# Side-chain swaps in a minibinder against PRDM9

The target, from the histone-lysine N-methyltransferase PRDM9: GAMSQDDDYLYCEKCQNFFIDSCPNHGPPLFVKDSMVDRGHPNHSVLSLPPGLRISPSGIPEAGLGVWNEASDLPVGLHFGPYEGQITEDEEAANSGYSWLITKGRNCYEYVDGQDESQANWMRYVNCARDDEEQNLVAFQYHRKIFYRTCRVIRPGCELLVWYGDEYGQELGIK

The starting design, a 64-residue minibinder: MVKVLSEWIYESDDYLYAVQMSYNKETGWHKVKIIEKDKETGEVETRDYSFKDGEDFELFDYLR

The two are predicted to dock like this:
């Protein structure tokens, strides 16, 4: 039968349930709020960082800045987002290095481009994991926006590393 | 260059799916985890698949 992507559901890492409002076993989803920053502030991206995290050089060679957990353990199932940036259908956004693809159905999509630091939030600094063993964040689409969710406990001193797909994953996600 | 999701949620008439994908650039192995929930019974089944660069993998053959 017909299969469609659905971004109204959240997924519970702990019990593998799908929910709209609240996991029947684990309650409502926990979302970490960004620090409040005026829109268009030249350093909006850096200043939006939630308390307890730190932006500093990545542990991944030649990756530039990264985001590190500093204050306390981040539990499994903690949500961050949305990823902020310019919303555009312009294909040039795919070349910035800071754009997530947002799907709206078959062959219908747009980009959220975090290249402009006055429009982006701190999530633009989270680097891609090099393998599934160091990955500690999952990127997912929820209500037409991109969020990250912790898939394992992230201890203080550990870098936040999200996994994102390549051309193969893009093909699957758009269909 | 564009960032693509590592988790997708799909819905059919009878099932909800979380599909989680990863890729190891050093080994060339793709991993796909499919979490399938039967909407009527609430039963959850997890299936894991792996394939190498160049091999065909048709995700929708595994969703029902």
């Amino acid at each position: 039968g017909a299969m469609s992507q659905d971004d109204d559901y959240l997924y519970c890492e702990k019990c593998q349930n799908f929910f709209i409002d609240s996991c029947p076993n684990h309650g409502p989803p926990l979302f970490v709020k960004d620090s409040m920053v005026d829109r268009g502030h030249p350093n909006h991206s850096v200043l939006s960082l939630p308390p307890g995290l730190r932006i500093s050089p990545s542990g991944i060679p030649e990756a530039g800045l990264g985001v590190w957990n500093e204050a306390s353990d981040l539990p499994v199932g903690l949500h961050f987002g949305p990823y902020e940036g310019q919303i555009t259908e312009d294909e040039e956004a795919a070349n910035s290095g800071y754009s997530w693809l947002i799907t709206k159905g078959r062959n219908c999509y747009e980009y959220v481009d975090g290249q402009d630091e006055s429009q982006a939030n701190w999530m633009r600094y989270v680097n891609c994991a090099r393998d599934d063993e160091e990955q500690n964040l999952v990127a997912f689409q929820y209500h037409r926006k991109i969020f990250y969710r912790t898939c394992r406990v992230i201890r203080p001193g550990c870098e936040l590393l999200v996994w994102y797909g390549d051309e193969y994953g893009q093909e699957l996600g758009i269909k | 260059m564009v960032k693509v999701l590592s988790e997708w949620i799909y819905e059919s008439d009878d099932y909800l799916y979380a599909v989680q994908m990863s890729y190891n650039k050093e080994t060339g192995w793709h991993k796909v985890k499919i979490i399938e929930k039967d909407k009527e019974t609430g039963e959850v089944e997890t299936r894991d698949y792996s394939f190498k660069d160049g091999e065909d993998f048709e995700l929708f053959d595994y969703l029902r």

In the starting model, the binder's N-terminal loop ran past target Trp100 and Tyr164. Its four strands faced a surface including target Tyr11, Phe18 and Arg149, and its C-terminal loop met target Met3 and the helix carrying Tyr168 and Leu172. All structures and effects on binding described here were computed, not measured.

Each candidate was built on the best design so far and compared with it. Swaps always refer to binder residues.

## The binder's strands

The first candidate was Glu7Arg. In strand 1, Glu7 packed against target Val138 and formed a salt bridge with Arg149, while lying near the like-charged Glu13. Predicted affinity fell sharply, and the binder could not be placed reliably. Arginine probably turned the attraction to Arg149 into repulsion.

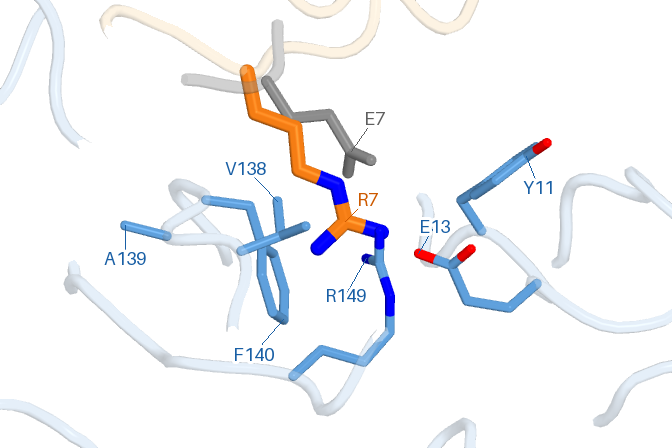
Glu7Arg overlaid on the earlier pose near target Glu13, Val138 and Arg149, with the old side chain gray, the new one orange and target residues blue. Dashes in these pictures mark polar contacts in a single prediction; the text goes by what most predictions agree on, which may be fewer bonds.

Lys37Asp changed a strand 3 residue that hydrogen-bonded to target Asn17 and lay against Phe18. It was predicted to be very harmful, leaving no trustworthy pose. Aspartate likely lacked both the reach and the hydrogen-bond donor for those contacts.

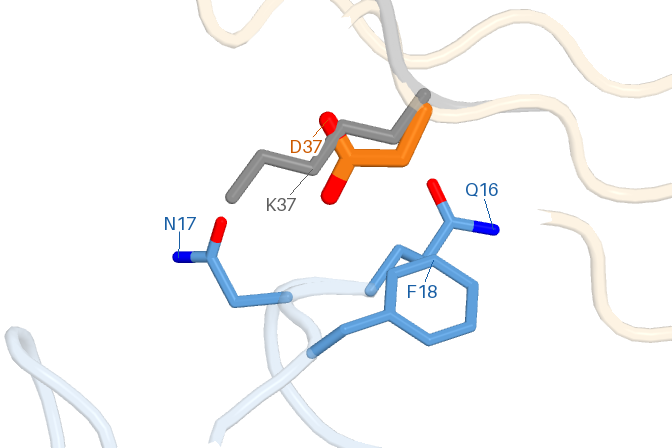
Lys37Asp overlaid on the earlier pose, with target Gln16, Asn17 and Phe18.

Glu7Val put a small hydrophobic group in place of the glutamate between target Val138 and Arg149. Predicted affinity dropped steeply, with no dependable placement. Since valine is neutral, simply losing the salt bridge may have been enough.

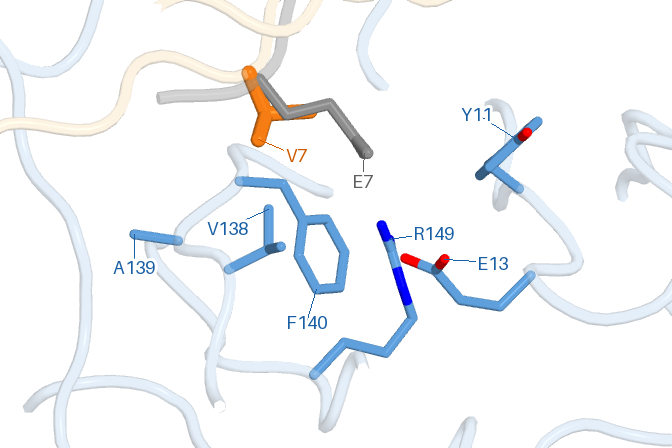
Glu7Val overlaid on the earlier pose, with target Glu13, Val138 and Arg149.

Glu7Asp+Lys37Arg kept both charges while altering the partners of target Arg149 and Asn17. The pair was predicted to be strongly harmful. The binder adopted a different pose, where Asp7 had no stable contact and Arg37 packed against and hydrogen-bonded to target Tyr168. Side-chain length and shape may matter as well as charge, though neither swap could be blamed individually.

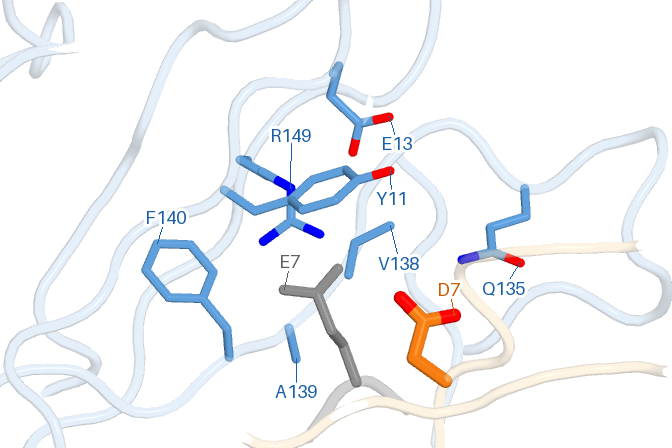
Glu7Asp, with target Glu13, Val138 and Arg149.

Gln20Asp altered a strand 2 residue that only grazed target Tyr11, Glu13 and Arg149. Predicted affinity fell. The pose changed, and Asp20 found no lasting partner. A new negative charge near target Glu13 might have been unfavorable, but the contacts did not settle the cause.

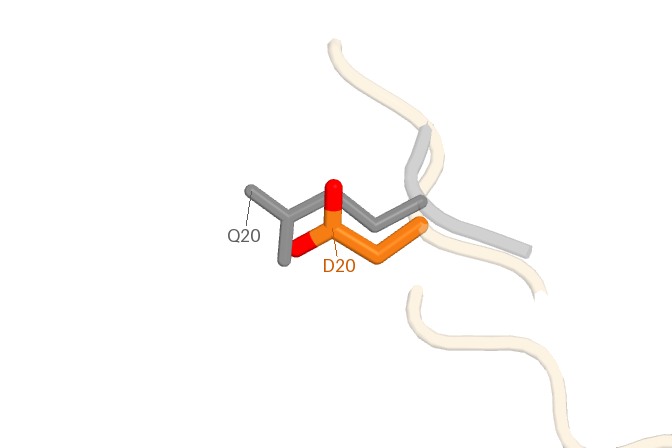
Gln20Asp, with the old binder overlaid on the new pose and no target residue close enough to draw.

Gln20His+Ile35Leu combined that lightly engaged position with a strand 3 residue resting on target Tyr11 and Gln16. This was predicted to be harmless but no improvement, so the starting design was kept. His20 made no consistent contact, while Leu35 retained both partners and added target Phe18. Elsewhere, hydrogen bonds from binder Lys3 and Asp13 appeared and those from Ser6 and Thr46 disappeared, perhaps an even trade.

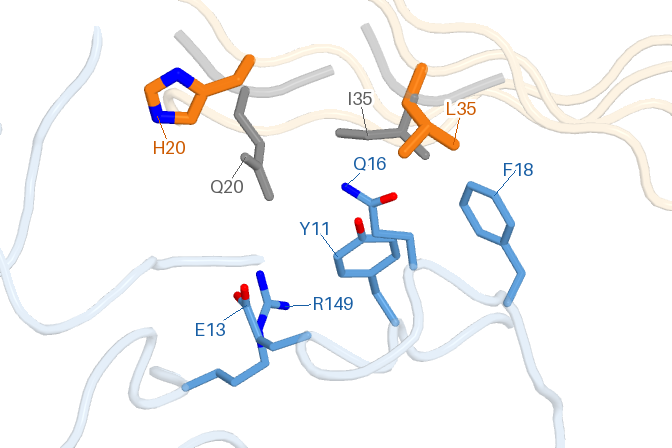
Gln20His+Ile35Leu, with target Tyr11, Glu13, Gln16, Phe18 and Arg149.

## The terminal loops and strand 2

Phe60Gln replaced a ring in the C-terminal loop that sat against target Met3 and Lys175. The swap was predicted to be harmful. Gln60 held no steady contact, and binder Phe57 and Leu59 lost their packing with target Tyr168 and Leu172. The ring may have supported this whole hydrophobic cluster.

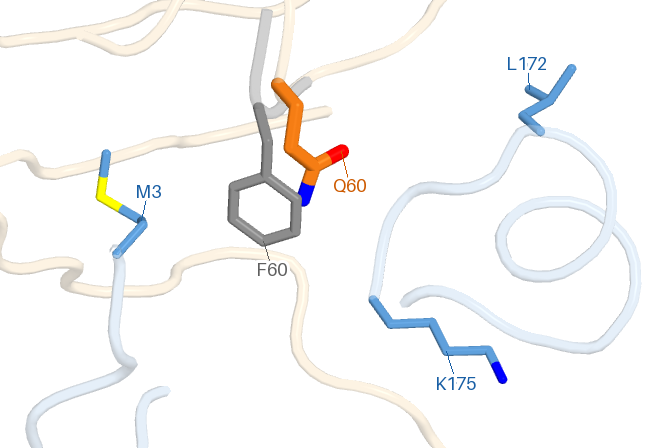
Phe60Gln, with target Met3, Leu172 and Lys175.

In the N-terminal loop, Lys3Phe changed a residue that lay along target Tyr98, Ser99, Trp100 and Tyr164 and made backbone hydrogen bonds with Ser99 and Leu101. Predicted affinity fell a long way, and no reliable pose emerged. Phenylalanine has the same backbone groups, so the site probably favored lysine's slender, flexible chain or its positive charge.

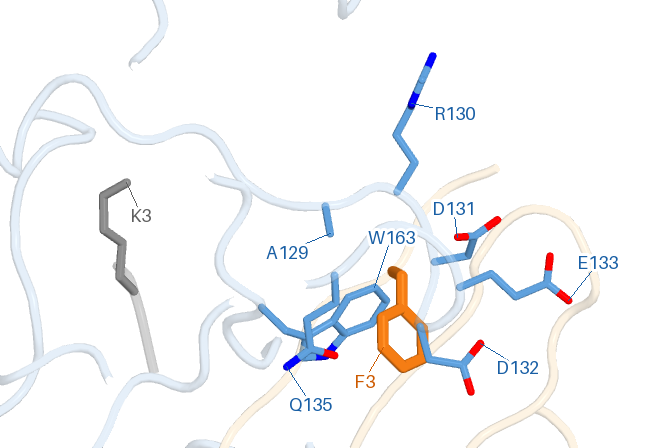
Lys3Phe overlaid on the earlier pose, with target Arg130, Asp131, Asp132 and Trp163.

Phe60Leu offered a smaller hydrophobic side chain at the contact with target Met3 and Lys175. A large fall in predicted affinity followed. The pose shifted, Leu60 met target Gln16 instead, and binder Ser6 and Glu7 lost their contacts with target Trp163 and Val138. Together with the glutamine result, this suggested that the ring's size and flat shape mattered beyond hydrophobicity alone.

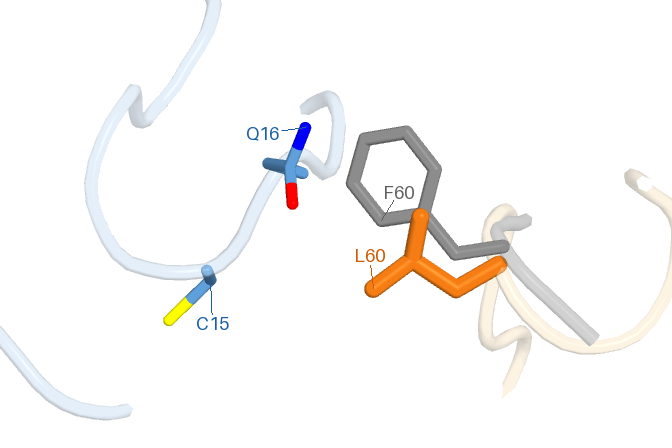
Phe60Leu, with the old binder overlaid on the new pose, beside target Cys15 and Gln16.

Val4Ala trimmed a residue that nestled against target Gly165, Gly169 and Gln170 and shared a backbone hydrogen bond with Gly165. It was predicted to be severely harmful, and the binder's position became uncertain. Glycines leave a shallow hollow on a surface, which valine may have fitted closely and alanine underfilled.

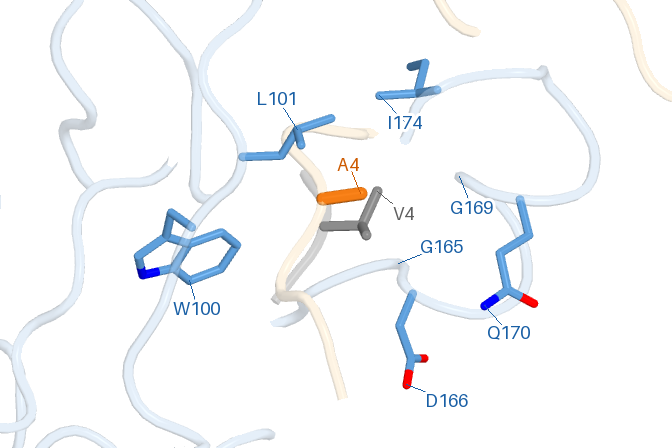
Val4Ala, with target Gly165, Gly169 and Gln170.

Leu16Asp+Leu59Met changed two leucines, one in strand 2 against target Tyr9 and Phe18, the other in the C-terminal loop against target Leu172. Predicted affinity plunged, with no credible pose. A charge pressed against two aromatic rings seemed the likelier problem, but the swaps were not tested separately.

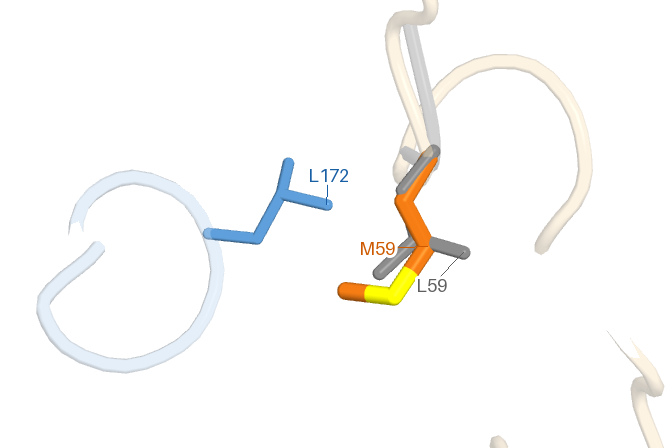
Leu59Met overlaid on the earlier pose, with target Leu172.

## Around target Trp163 and Arg149

Ser22Gly removed a strand 2 side chain that just brushed target Asp132 and Trp163. It was predicted to be helpful, and this candidate became the best design so far. Gly22 lightly touched target Trp163, Tyr164 and Gly165, while binder Leu5 lost its packing with target Ala139. Removing the side chain may have eased crowding, though such faint contacts did not explain the gain.

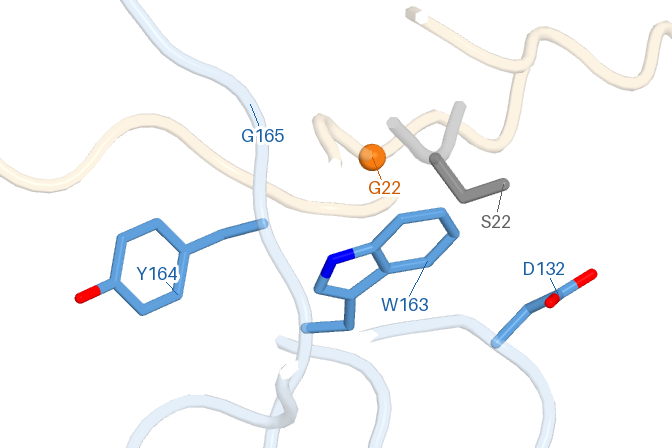
Ser22Gly, with target Asp132, Trp163, Tyr164 and Gly165.

With Gly22 carried forward, Lys3Glu reversed the charge of the residue packed against target Ser99, Trp100 and Tyr164. Predicted affinity fell heavily, and the binder had no convincing placement. Neither glutamate nor phenylalanine had substituted for lysine, which suggested a preference for a long, positive side chain, perhaps because target Asp131 was nearby.

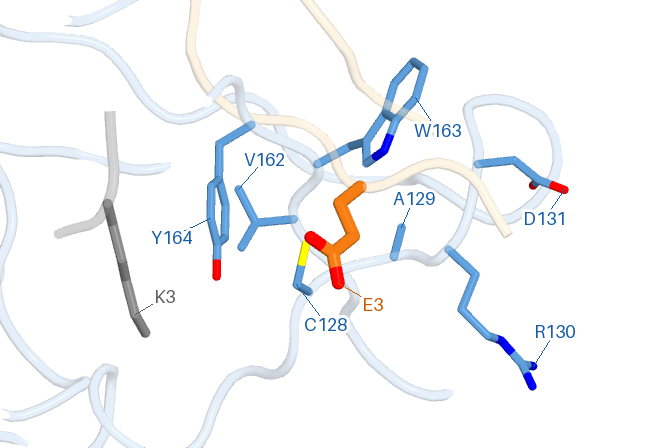
Lys3Glu overlaid on the earlier pose, with target Arg130, Asp131, Trp163 and Tyr164.

Glu7Lys came next. In this background, Glu7 touched target Tyr11 and Val138, made a backbone hydrogen bond with Ala139 and still paired with Arg149. The swap was predicted to be very harmful and gave no reliable pose. Any attraction to target Glu13 apparently could not make up for the lost salt bridge.

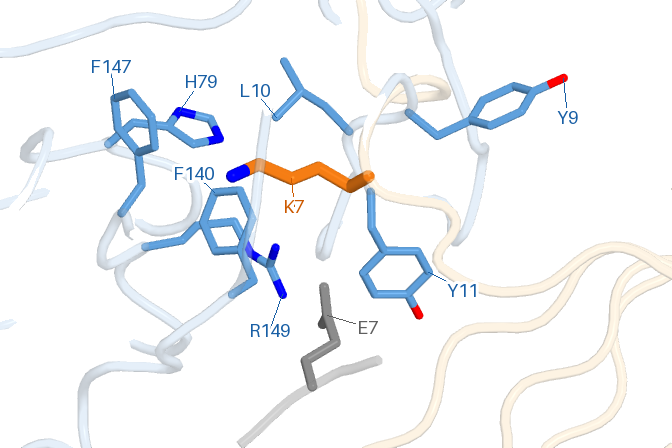
Glu7Lys overlaid on the earlier pose, with target Tyr11, Phe140 and Arg149.

Glu7Tyr+Lys31Val replaced the partner of target Arg149 along with a strand 3 lysine that bridged to target Asp132 and leaned on Trp163. Predicted affinity fell drastically, and the pose was unresolved. Two salt bridges were removed at once. Earlier Glu7 swaps had been damaging on their own, so this revealed little about Lys31.

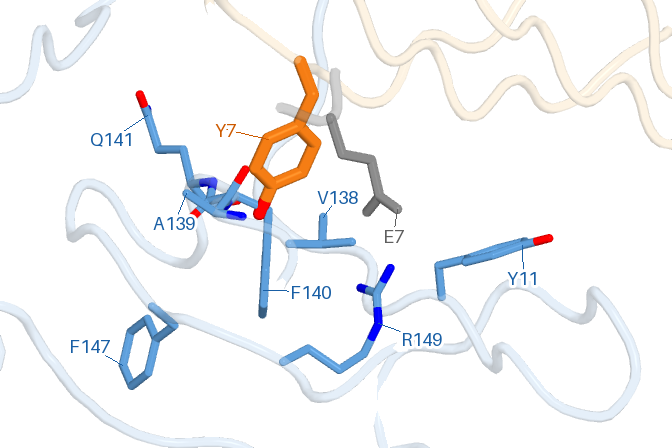
Glu7Tyr overlaid on the earlier pose, with target Tyr11, Val138 and Arg149.

## The loops facing target Phe140 and Asp131

Leu5Pro+Glu26Arg changed a leucine packed against target Trp100, Phe140, Gln141 and Ile146, plus a loop glutamate with no regular target contact. Predicted affinity rose, making this the best design so far. Pro5 kept only Trp100 and Phe140, while Arg26 formed a salt bridge with target Asp131. Binder Ser6 gained packing with target Tyr164, although a few other contacts were lost. The new charge pair, a loop stiffened by proline, or both could have been responsible.

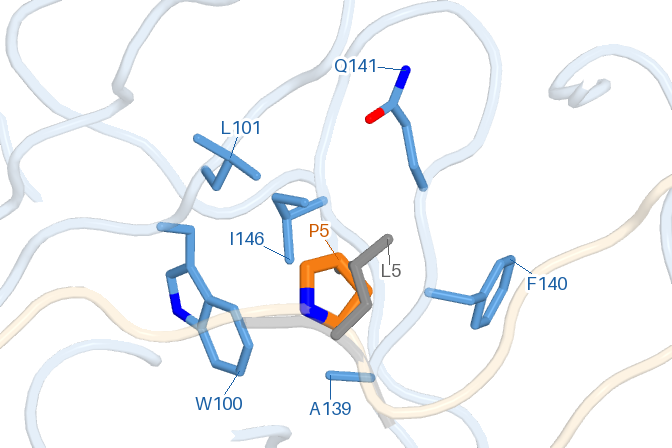
Leu5Pro, with target Trp100, Phe140, Gln141 and Ile146.

On that design, Val4Ile+Pro5Leu enlarged the valine beside target Gly165, Gly169 and Gln170 and restored leucine where proline met Trp100 and Phe140. The combination was predicted to be harmful and was not kept. Leu5 regained broad packing, but Ile4 touched target Leu101 and Gly165 while losing Gly169 and Gln170. Binder Met21 and Phe57 also lost backbone hydrogen bonds to target Trp163 and Tyr168. Isoleucine may have overfilled the hollow, or the loop may have needed proline's rigidity.

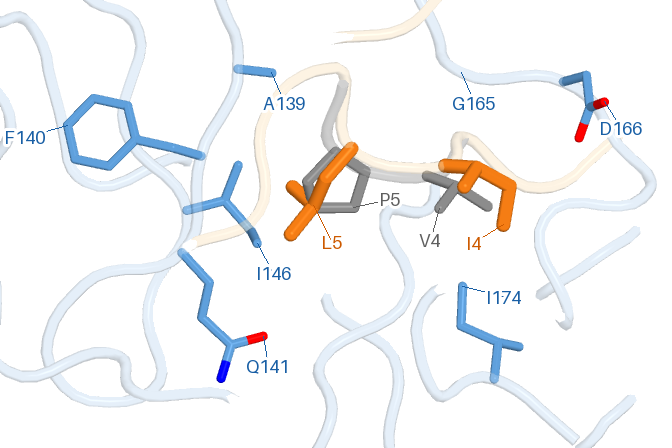
Val4Ile+Pro5Leu, with target Phe140, Gln141, Ile146 and Gly165.

## The whole interface

The best design overall carried Leu5Pro+Ser22Gly+Glu26Arg: MVKVPSEWIYESDDYLYAVQMGYNKRTGWHKVKIIEKDKETGEVETRDYSFKDGEDFELFDYLR

Its predicted affinity was far above that of the starting design, and its interface was modelled with confidence.

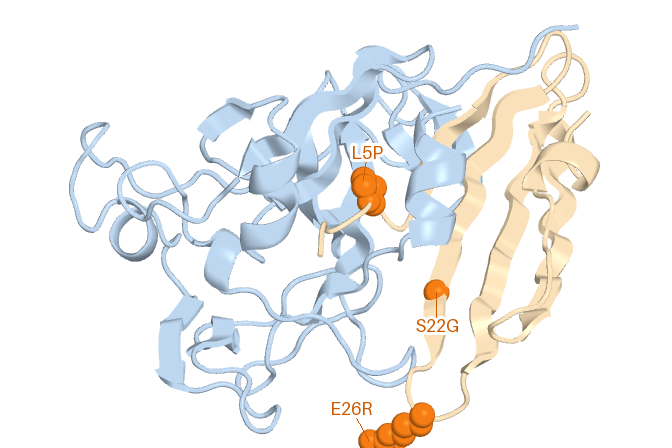
The final complex, with the target pale blue, the binder pale orange and the side chains that differ from the start as orange spheres.

The predictions favored an N-terminal loop whose backbone hydrogen-bonded to target Ala94, Ser99, Leu101 and Gly165. Within it, they favored a long, positive Lys3 and a snug Val4. They also favored Glu7 opposite target Arg149, Lys37 reaching Asn17 and Phe18, and an aromatic Phe60 against Met3.

Glycine was preferred to serine at binder position 22, and Pro5 and Arg26 were favored as a pair, with the arginine meeting target Asp131. The best model also kept Lys31 at target Asp132 and hydrophobic Leu16 and Leu59 against target Phe18 and Leu172, respectively, though these were never tested singly. His20 and Leu35 were tolerated together.

The predictions argued against removing or reversing the charge at binder positions 3, 7 and 37, placing aspartate at 20, shrinking Val4, or giving up the ring at 60.